The target is a DUF2188 domain-containing protein from Sphingomonadaceae.

Target sequence: MYQIIGVQTNGKEVAVAATAKAAEALTHFRAAQNLPFAQIRVLSPDGQQISGFELSRRYDAEIRATMD

Starting nanobody, numbered sequentially along its chain: QVQLQESGGGLVQPGGSLRLSCAASGFTSGYSVMSWVRQAPGEGREWVSSILDSSSSTWYADSVKGRFTIARDNVKNTLYLLMDSLKSDDTAVYYCAKYVEYSRGRSDYYWGQGTQVTVSS

Predicted starting complex, target first:
């Protein structure tokens, strides 16, 4: 599962999304940019922290894996 | 244009319940995220809960899990926050927010004006 982790202004980390799909994770990552988080982190399904840019690359790869 | 108007705040005793509403006027799409954010007196804003429009998946801050429920009524175009087992720490102005992504690179953010919730004995 991808996880979008928000660091609240009080320092606590919370998962603001958990999803198997890069497309959903990217939507949540972008939505979270306008929420009151001091920092937003993305964890890949294998537990590695990845950038928003890398998440976008994974979304593009999912689209290219041919559905239409 | 999308406008957001919160309502349903008020004064309630600890252990009580409230239902907040956020009426959204205007355009809707299938790839939006709606959120509740609160700000307690003298503190920064705190994310409370979000709902993804396309799948109706929901997420909550740990401080409200099991007590608060986010829900949407697509017919009325209204977002709700059902708050149970309220505590004094829940006292805050509650804001509704909507993120809409129309296409890659095109998005908008909308915020309401807030509704006051006060939990006091």
């Amino acid at each position: 599962m991808y996880q979008i982790i928000g660091v609240q202004t009080n320092g606590k980390e919370v998962a603001v999304a958990a999803t198997a799909k890069a497309a959903e994770a990217l939507t949540h990552f972008r939505a979270a940019q306008n929420l009151p988080f001091a920092q937003i982190r993305v964890l890949s399904p294998d537990g590695q922290q990845i950038s928003g840019f890398e998440l976008s690359r994974r979304y593009d790869a999912e689209i290219r894996a041919t559905m239409d | 244009q999308v406008q957001l108007q919160e309502s349903g705040g008020g004064l309630v005793q600890p252990g009580g319940s409230l239902r907040l509403s956020c009426a959204a006027s205007g355009f809707t799409s299938g790839y939006s995220v709606m959120s509740w954010v609160r700000q307690a007196p003298g503190e920064g804003r705190e994310w409370v809960s979000s709902i993804l429009d396309s799948s109706s998946s929901t997420w909550y801050a740990d401080s409200v899990k099991g007590r608060f429920t986010i829900a949407r009524d697509n017919v009325k175009n209204t977002l709700y926050l059902l708050m149970d087992s309220l505590k004094s720490d829940d006292t805050a102005v509650y804001y509704c927010a909507k993120y809409v992504e129309y296409s890659r690179g095109r998005s908008d953010y909308y915020w309401g004006q807030g509704t006051q919730v006060t939990v006091s004995s």

Every structure here is predicted, and every binding outcome is inferred from those structures rather than measured.

## Step 1: Positions 59 and 99

Changing the binder's tryptophan 59 to isoleucine in CDR2 and tyrosine 99 to methionine in CDR3 leaves predicted affinity about the same. Trp59 lies against target Val16, Ala17 and His28, whereas the smaller isoleucine reaches only Val16. Met99 keeps the tyrosine's contacts with target Thr27 and Ala31 but loses Arg30.

Elsewhere, binder Tyr109 picks up target Arg30, and binder Trp47 trades a backbone hydrogen bond to target Gln8 for contact with Pro36. These gains and losses may cancel. The starting design remains the running best.

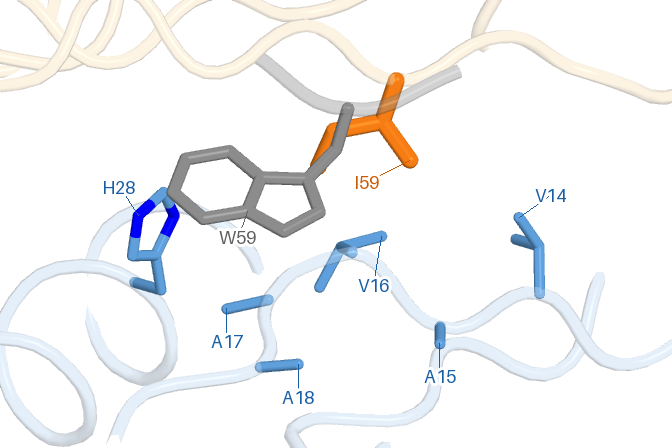
Tryptophan 59 to isoleucine, with the old side chain in gray, the new one in orange, and target Val14 through Ala18 and His28 in blue. These views use one predicted model apiece and draw its polar contacts as dashes; the text goes by what most predictions agree on, which may be fewer bonds.

## Step 2: Position 104

In the binder's CDR3, arginine 104 to aspartate makes little difference to predicted affinity. The arginine only grazes target Tyr59 and Asp60, and the aspartate has no lasting contact. Reversing a charge probably matters little this far out on the rim, and the change is not kept.

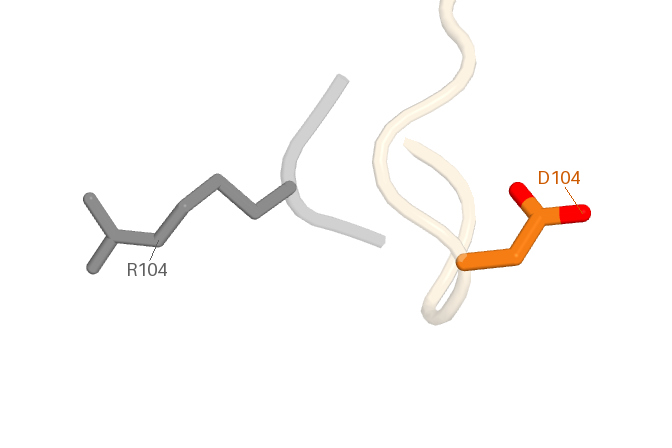
Arginine 104 to aspartate, with the old binder laid onto the new pose and no target residue near enough to draw.

## Step 3: Positions 34 and 103

The binder takes methionine 34 to tryptophan in CDR1 and serine 103 to alanine in CDR3, and predicted affinity holds roughly steady. Neither position engages the target consistently before or after, so even the large indole ring adds no binding surface. Both changes are set aside.

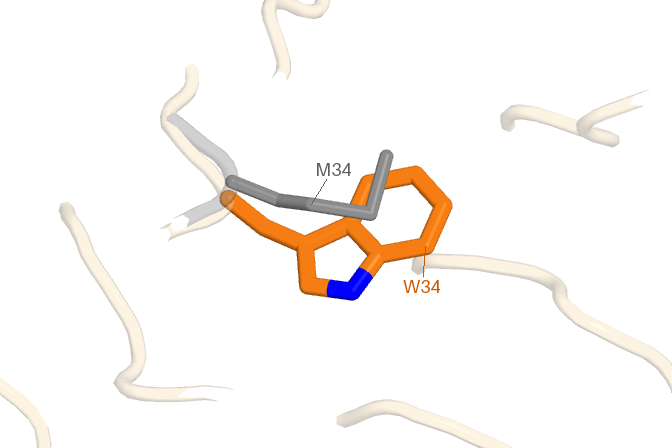
Methionine 34 to tryptophan, with no target residue close enough to show.

## Step 4: Position 33

Valine 33 to methionine, in the binder's CDR1, is expected to leave affinity much as it is. Valine rests on target Ala31, and the longer methionine also reaches His28, while binder Trp47 adds contact with target Pro36. The cost of ordering a flexible side chain may offset the extra packing. Valine stays.

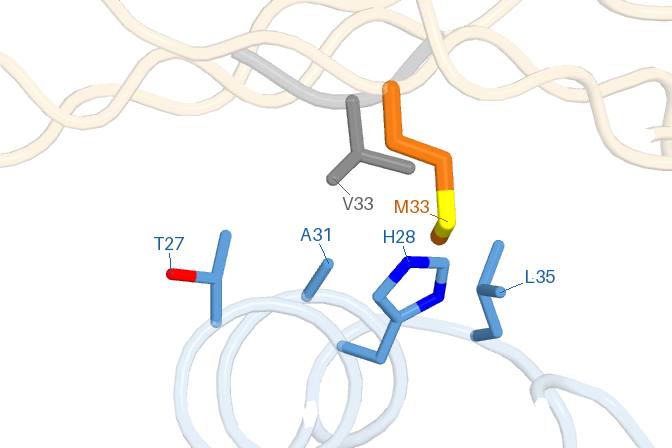
Valine 33 to methionine beside target Thr27, His28, Ala31 and Leu35.

## Step 5: Position 107

Serine 107 to arginine, in the binder's CDR3, is expected to enhance affinity. Serine has no stable partner on the target, but arginine lies against target Arg30. Binder Tyr109 also gains contact with Arg30, and binder Ser35 with target Leu35.

Two positive charges now sit close together, which would ordinarily be unfavorable. Arginines can, however, pack through their long chains and flat guanidinium groups, and the added contact plausibly outweighs the repulsion. This design becomes the running best.

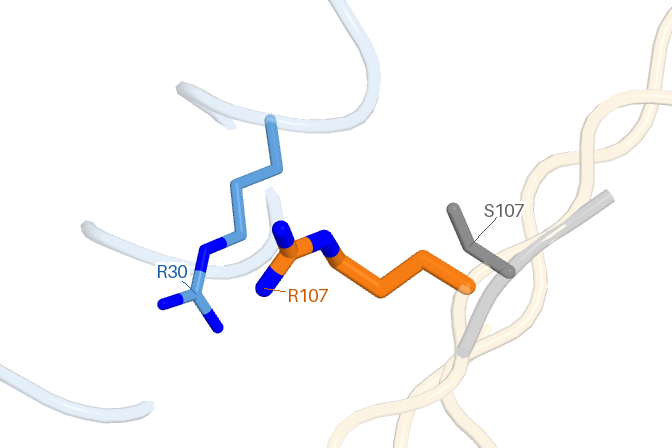
Serine 107 to arginine next to target Arg30.

## Step 6: Position 99

With the binder's tyrosine 99 changed to phenylalanine, predicted affinity decreases. Both rings touch target Thr27, Arg30 and Ala31, so the contacts do not explain the loss. The hydroxyl may help a ring suit this partly polar patch, although the methionine in step 1 also lacks it and that pair of changes is tolerated. Tyrosine is retained.

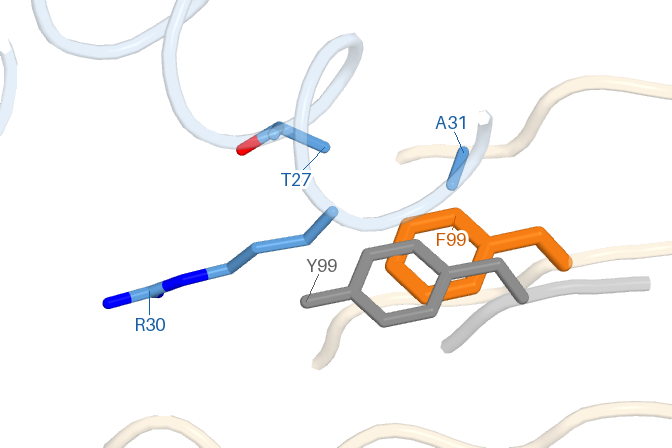
Tyrosine 99 to phenylalanine against target Thr27, Arg30 and Ala31.

## Step 7: Positions 59 and 99

Combining tryptophan 59 to isoleucine with tyrosine 99 to glutamine in the binder brings a large predicted loss. In the running best, Trp59 covers target Val16, Ala17, Ala18 and His28, and Tyr99 covers target Thr27, Arg30 and Ala31. The variant cannot be placed reliably on the target, so its contacts are unknown, and it is dropped.

Step 1 includes the same isoleucine, which suggests that polar glutamine replaces the ring less well than hydrophobic methionine does. The comparison is imperfect because the binder now carries Arg107.

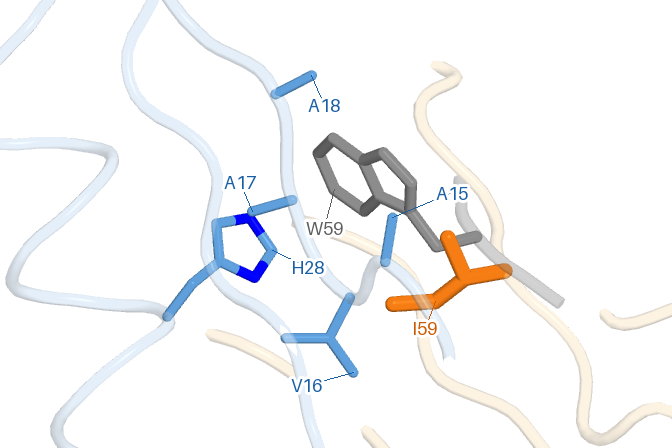
Tryptophan 59 to isoleucine, shown with target Ala15 through Ala18 and His28.

## Step 8: Position 52

In the binder's CDR2, leucine 52 to phenylalanine gives a predicted gain. Both side chains meet Glu24 and His28 on the target helix, and a flat aromatic ring may fit the histidine and the glutamate's methylene groups better than a branched chain does. The gain comes even though binder Tyr31 eases away from target Thr27, and binder Val33 from target His28. Phe52 joins Arg107 in the running best.

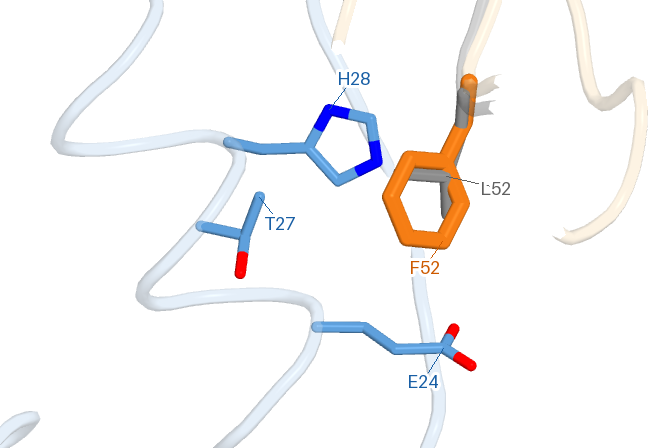
Leucine 52 to phenylalanine beside target Glu24, Thr27 and His28.

## Step 9: Positions 59 and 109

The binder receives tryptophan 59 to phenylalanine and, in CDR3, tyrosine 109 to aspartate. Predicted affinity decreases sharply. Phe59 still covers target Val16 through Ala18 but no longer reaches His28. Tyr109 hydrogen-bonds to the backbone of target Arg30 and lies against Arg30, Ala31 and Asn34, whereas aspartate keeps only Asn34.

Binder Trp111 also loses target Asn34, though binder Phe52 gains target Thr27. Thinner coverage of the helix, or the cost of partly burying a charge, could be responsible, but the two changes cannot be separated. Neither is kept.

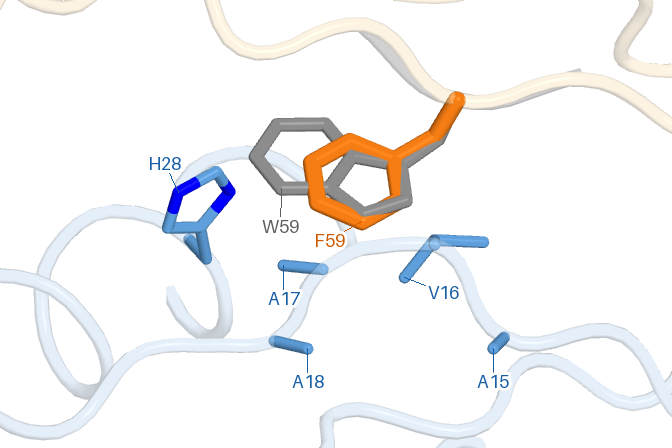
Tryptophan 59 to phenylalanine with target Ala15 through Ala18 and His28.

## Step 10: Positions 33 and 107

Together, the binder changes valine 33 to serine and arginine 107 to aspartate are expected to reduce affinity. Ser33 only brushes target Ala31, where valine sits snugly. Asp107 replaces the like-charge pairing with a salt bridge to target Arg30.

Binder Phe52 shifts from target Glu24 to Ala17, and binder Tyr99 and Trp111 lose target Thr27 and Asn34, respectively. Binder Trp59 gains target Ala15, and binder Arg104 gains target Tyr59. The salt bridge apparently fails to make up for the disturbed packing, although either change could cause the loss. The running best stands.

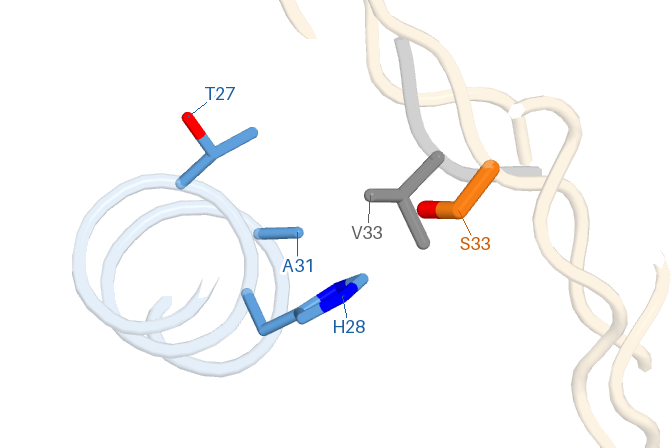
Valine 33 to serine near target Thr27, His28 and Ala31.

## Step 11: Position 31

Tyrosine 31 to leucine, in the binder's CDR1, has no clear effect on predicted affinity. Each side chain merely skims target Thr27, suggesting that the aromatic ring contributes little here. The change is not carried forward.

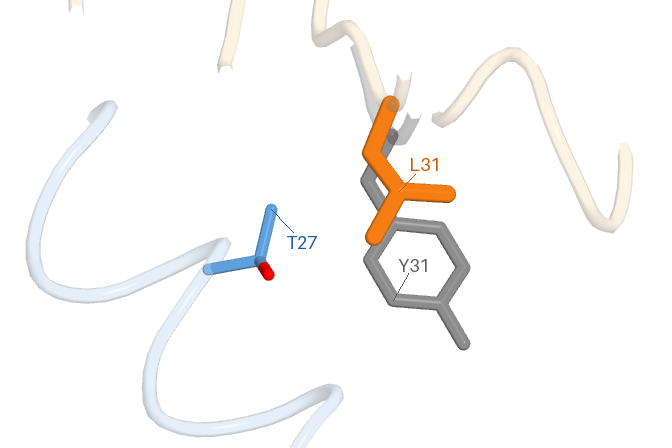
Tyrosine 31 to leucine near target Thr27.

## Step 12: Positions 99 and 109

Changing the binder's tyrosine 99 to asparagine and tyrosine 109 to arginine is expected to reduce affinity greatly. Between them, the tyrosines cover target Thr27, Arg30, Ala31 and Asn34. The variant has no trustworthy binding geometry from which to read new contacts. Replacing both rings with polar or charged groups probably strips much of the packing from the helix. Both changes are discarded.

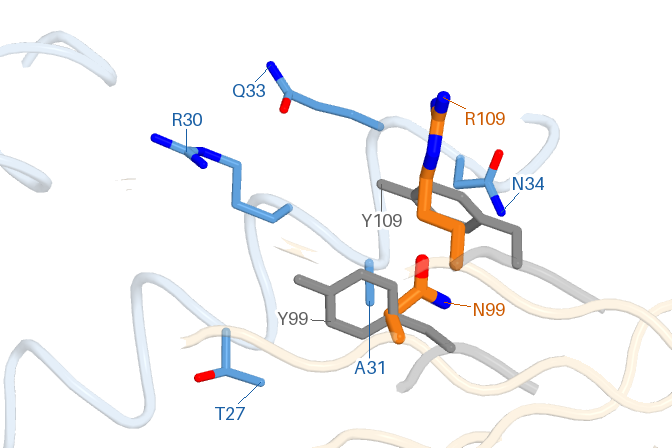
Tyrosine 99 to asparagine and tyrosine 109 to arginine, with target Thr27, Arg30, Ala31, Gln33 and Asn34.

## Step 13: Position 109

After the binder change tyrosine 109 to phenylalanine, predicted affinity is essentially level. The hydrogen bond to the backbone of target Arg30 disappears, and the ring leaves Arg30 and Ala31 to lie on Asn34 and Leu35.

Binder Arg45 gains a backbone hydrogen bond to target Thr9, while binder Trp47, Tyr99 and Trp111 lose target Pro36, Thr27 and Asn34, respectively. The hydroxyl at position 109 thus appears dispensable. The running best is unchanged.

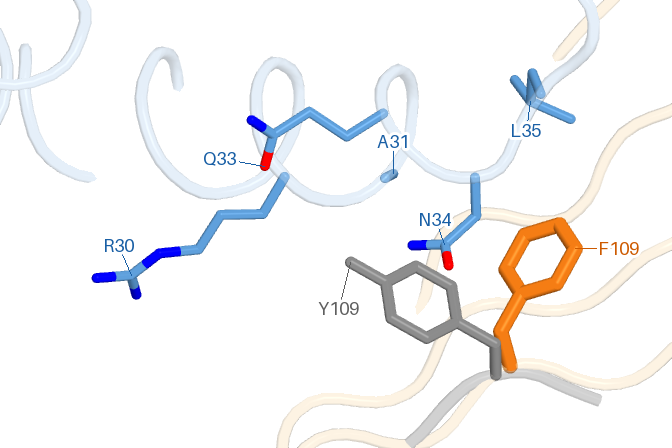
Tyrosine 109 to phenylalanine among target Arg30, Ala31, Gln33, Asn34 and Leu35.

## Step 14: Positions 31 and 56

Pairing tyrosine 31 to isoleucine with serine 56 to glycine in the binder yields neither a predicted gain nor a loss. Ile31, like the tyrosine, makes only glancing contact with target Thr27. Position 56, in CDR2, has no persistent contact as either residue. Both seem peripheral, and neither change is adopted.

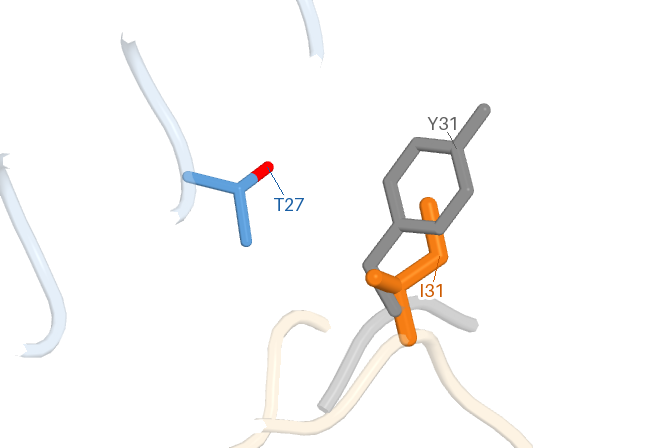
Tyrosine 31 to isoleucine near target Thr27.

## Step 15: Position 35

Serine 35 to tyrosine, in the binder's CDR1, produces a large predicted loss. Serine sits against target Leu35, and tyrosine touches both Leu35 and Ala31. Binder Tyr31 and Phe52 gain packing against target Thr27, but binder Trp47 loses its backbone hydrogen bond to target Gln8.

That bond also disappears in step 1 without a net penalty, so it is unlikely to be the whole explanation. The bulky ring may crowd a space suited to a small residue. Serine stays.

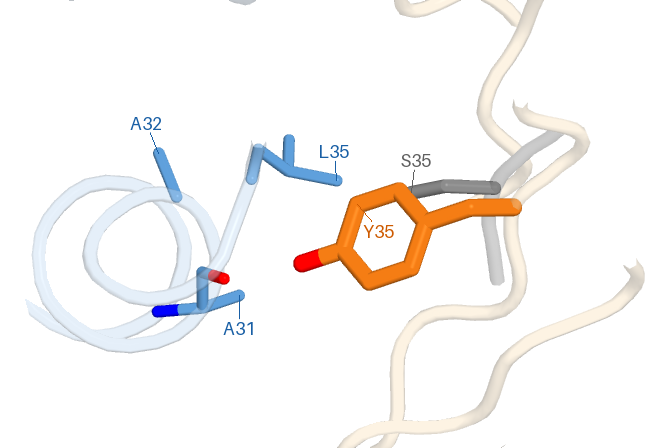
Serine 35 to tyrosine beside target Ala31, Ala32 and Leu35.

## Step 16: Positions 31 and 109

When the binder takes tyrosine 31 to threonine and tyrosine 109 to valine, predicted affinity increases. Thr31 hardly meets target Thr27, just as before. Val109 keeps target Asn34 but gives up the tyrosine's hydrogen bond and its packing with Arg30 and Ala31. Binder Tyr99 also loses target Thr27, and binder Trp111 loses target Asn34.

These contacts do not account for the gain. Compact, beta-branched residues might help the loops settle, but neither change is tested alone. Both enter the running best.

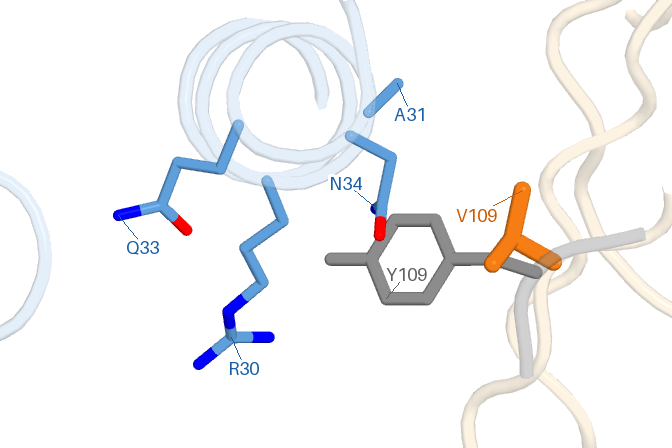
Tyrosine 109 to valine with target Arg30, Ala31, Gln33 and Asn34.

## Step 17: Positions 52 and 99

The binder changes phenylalanine 52 to asparagine and tyrosine 99 to tryptophan lead to a steep decrease in predicted affinity. Beforehand, Phe52 rests on target Glu24 and His28, and Tyr99 on target Arg30 and Ala31. Afterward, the binder's placement is too uncertain to assign contacts. Asparagine may remove useful nonpolar surface, tryptophan may be too bulky, or both. The pair is not kept.

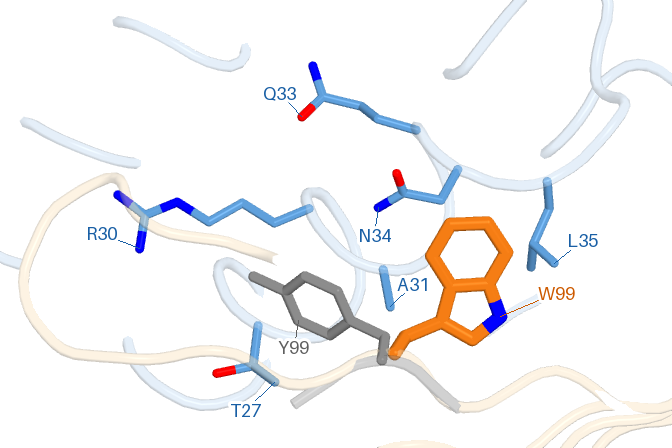
Tyrosine 99 to tryptophan, with the variant laid onto the earlier design's pose near target Thr27, Arg30, Ala31 and Gln33 through Leu35.

## The resulting design

The best design overall comes from step 16 and carries tyrosine 31 to threonine, leucine 52 to phenylalanine, serine 107 to arginine and tyrosine 109 to valine. It shows a large predicted gain over the start, and its interface is modelled with moderate confidence.

Final sequence: QVQLQESGGGLVQPGGSLRLSCAASGFTSGTSVMSWVRQAPGEGREWVSSIFDSSSSTWYADSVKGRFTIARDNVKNTLYLLMDSLKSDDTAVYYCAKYVEYSRGRRDVYWGQGTQVTVSS

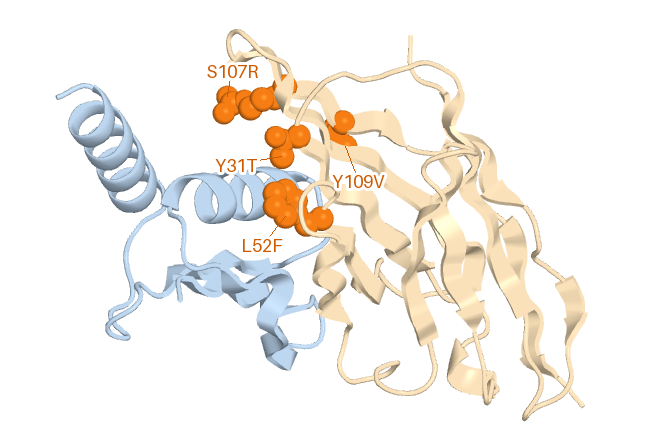
The whole final complex, with the target in pale blue, the binder in pale orange and the side chains that differ from the start as orange spheres.

## What this target wants

The predictions favor a binder that covers both the target helix from Glu24 to Asn34 and the neighboring nonpolar strand and loop. In the binder's framework, Trp47 spans target Val14, Val16 and Leu35 through Phe37 and makes a backbone hydrogen bond to Gln8, while binder Val37 and Arg45 meet target Pro36. These framework positions are never varied.

On the binder's loops, the favored arrangement has phenylalanine at 52 against target Glu24 and His28, tryptophan at 59 bridging strand and helix, and tyrosine at 99 over target Arg30 and Ala31. Isoleucine at 59 with methionine at 99 is tolerated in the starting design. Target Arg30 takes both a salt bridge from binder Glu101 and packing from an arginine at 107. Binder position 33 suits a nonpolar side chain, 35 a small one, and 109 an uncharged one that meets target Asn34. Binder positions 31, 34, 56, 103 and 104 appear permissive.

The predictions argue against a bulky ring at binder position 35 and phenylalanine at 99. With less certainty, because the changes come in pairs, they also disfavor amides at 52 or 99, tryptophan at 99, a charge at 109, and serine at 33 combined with aspartate at 107.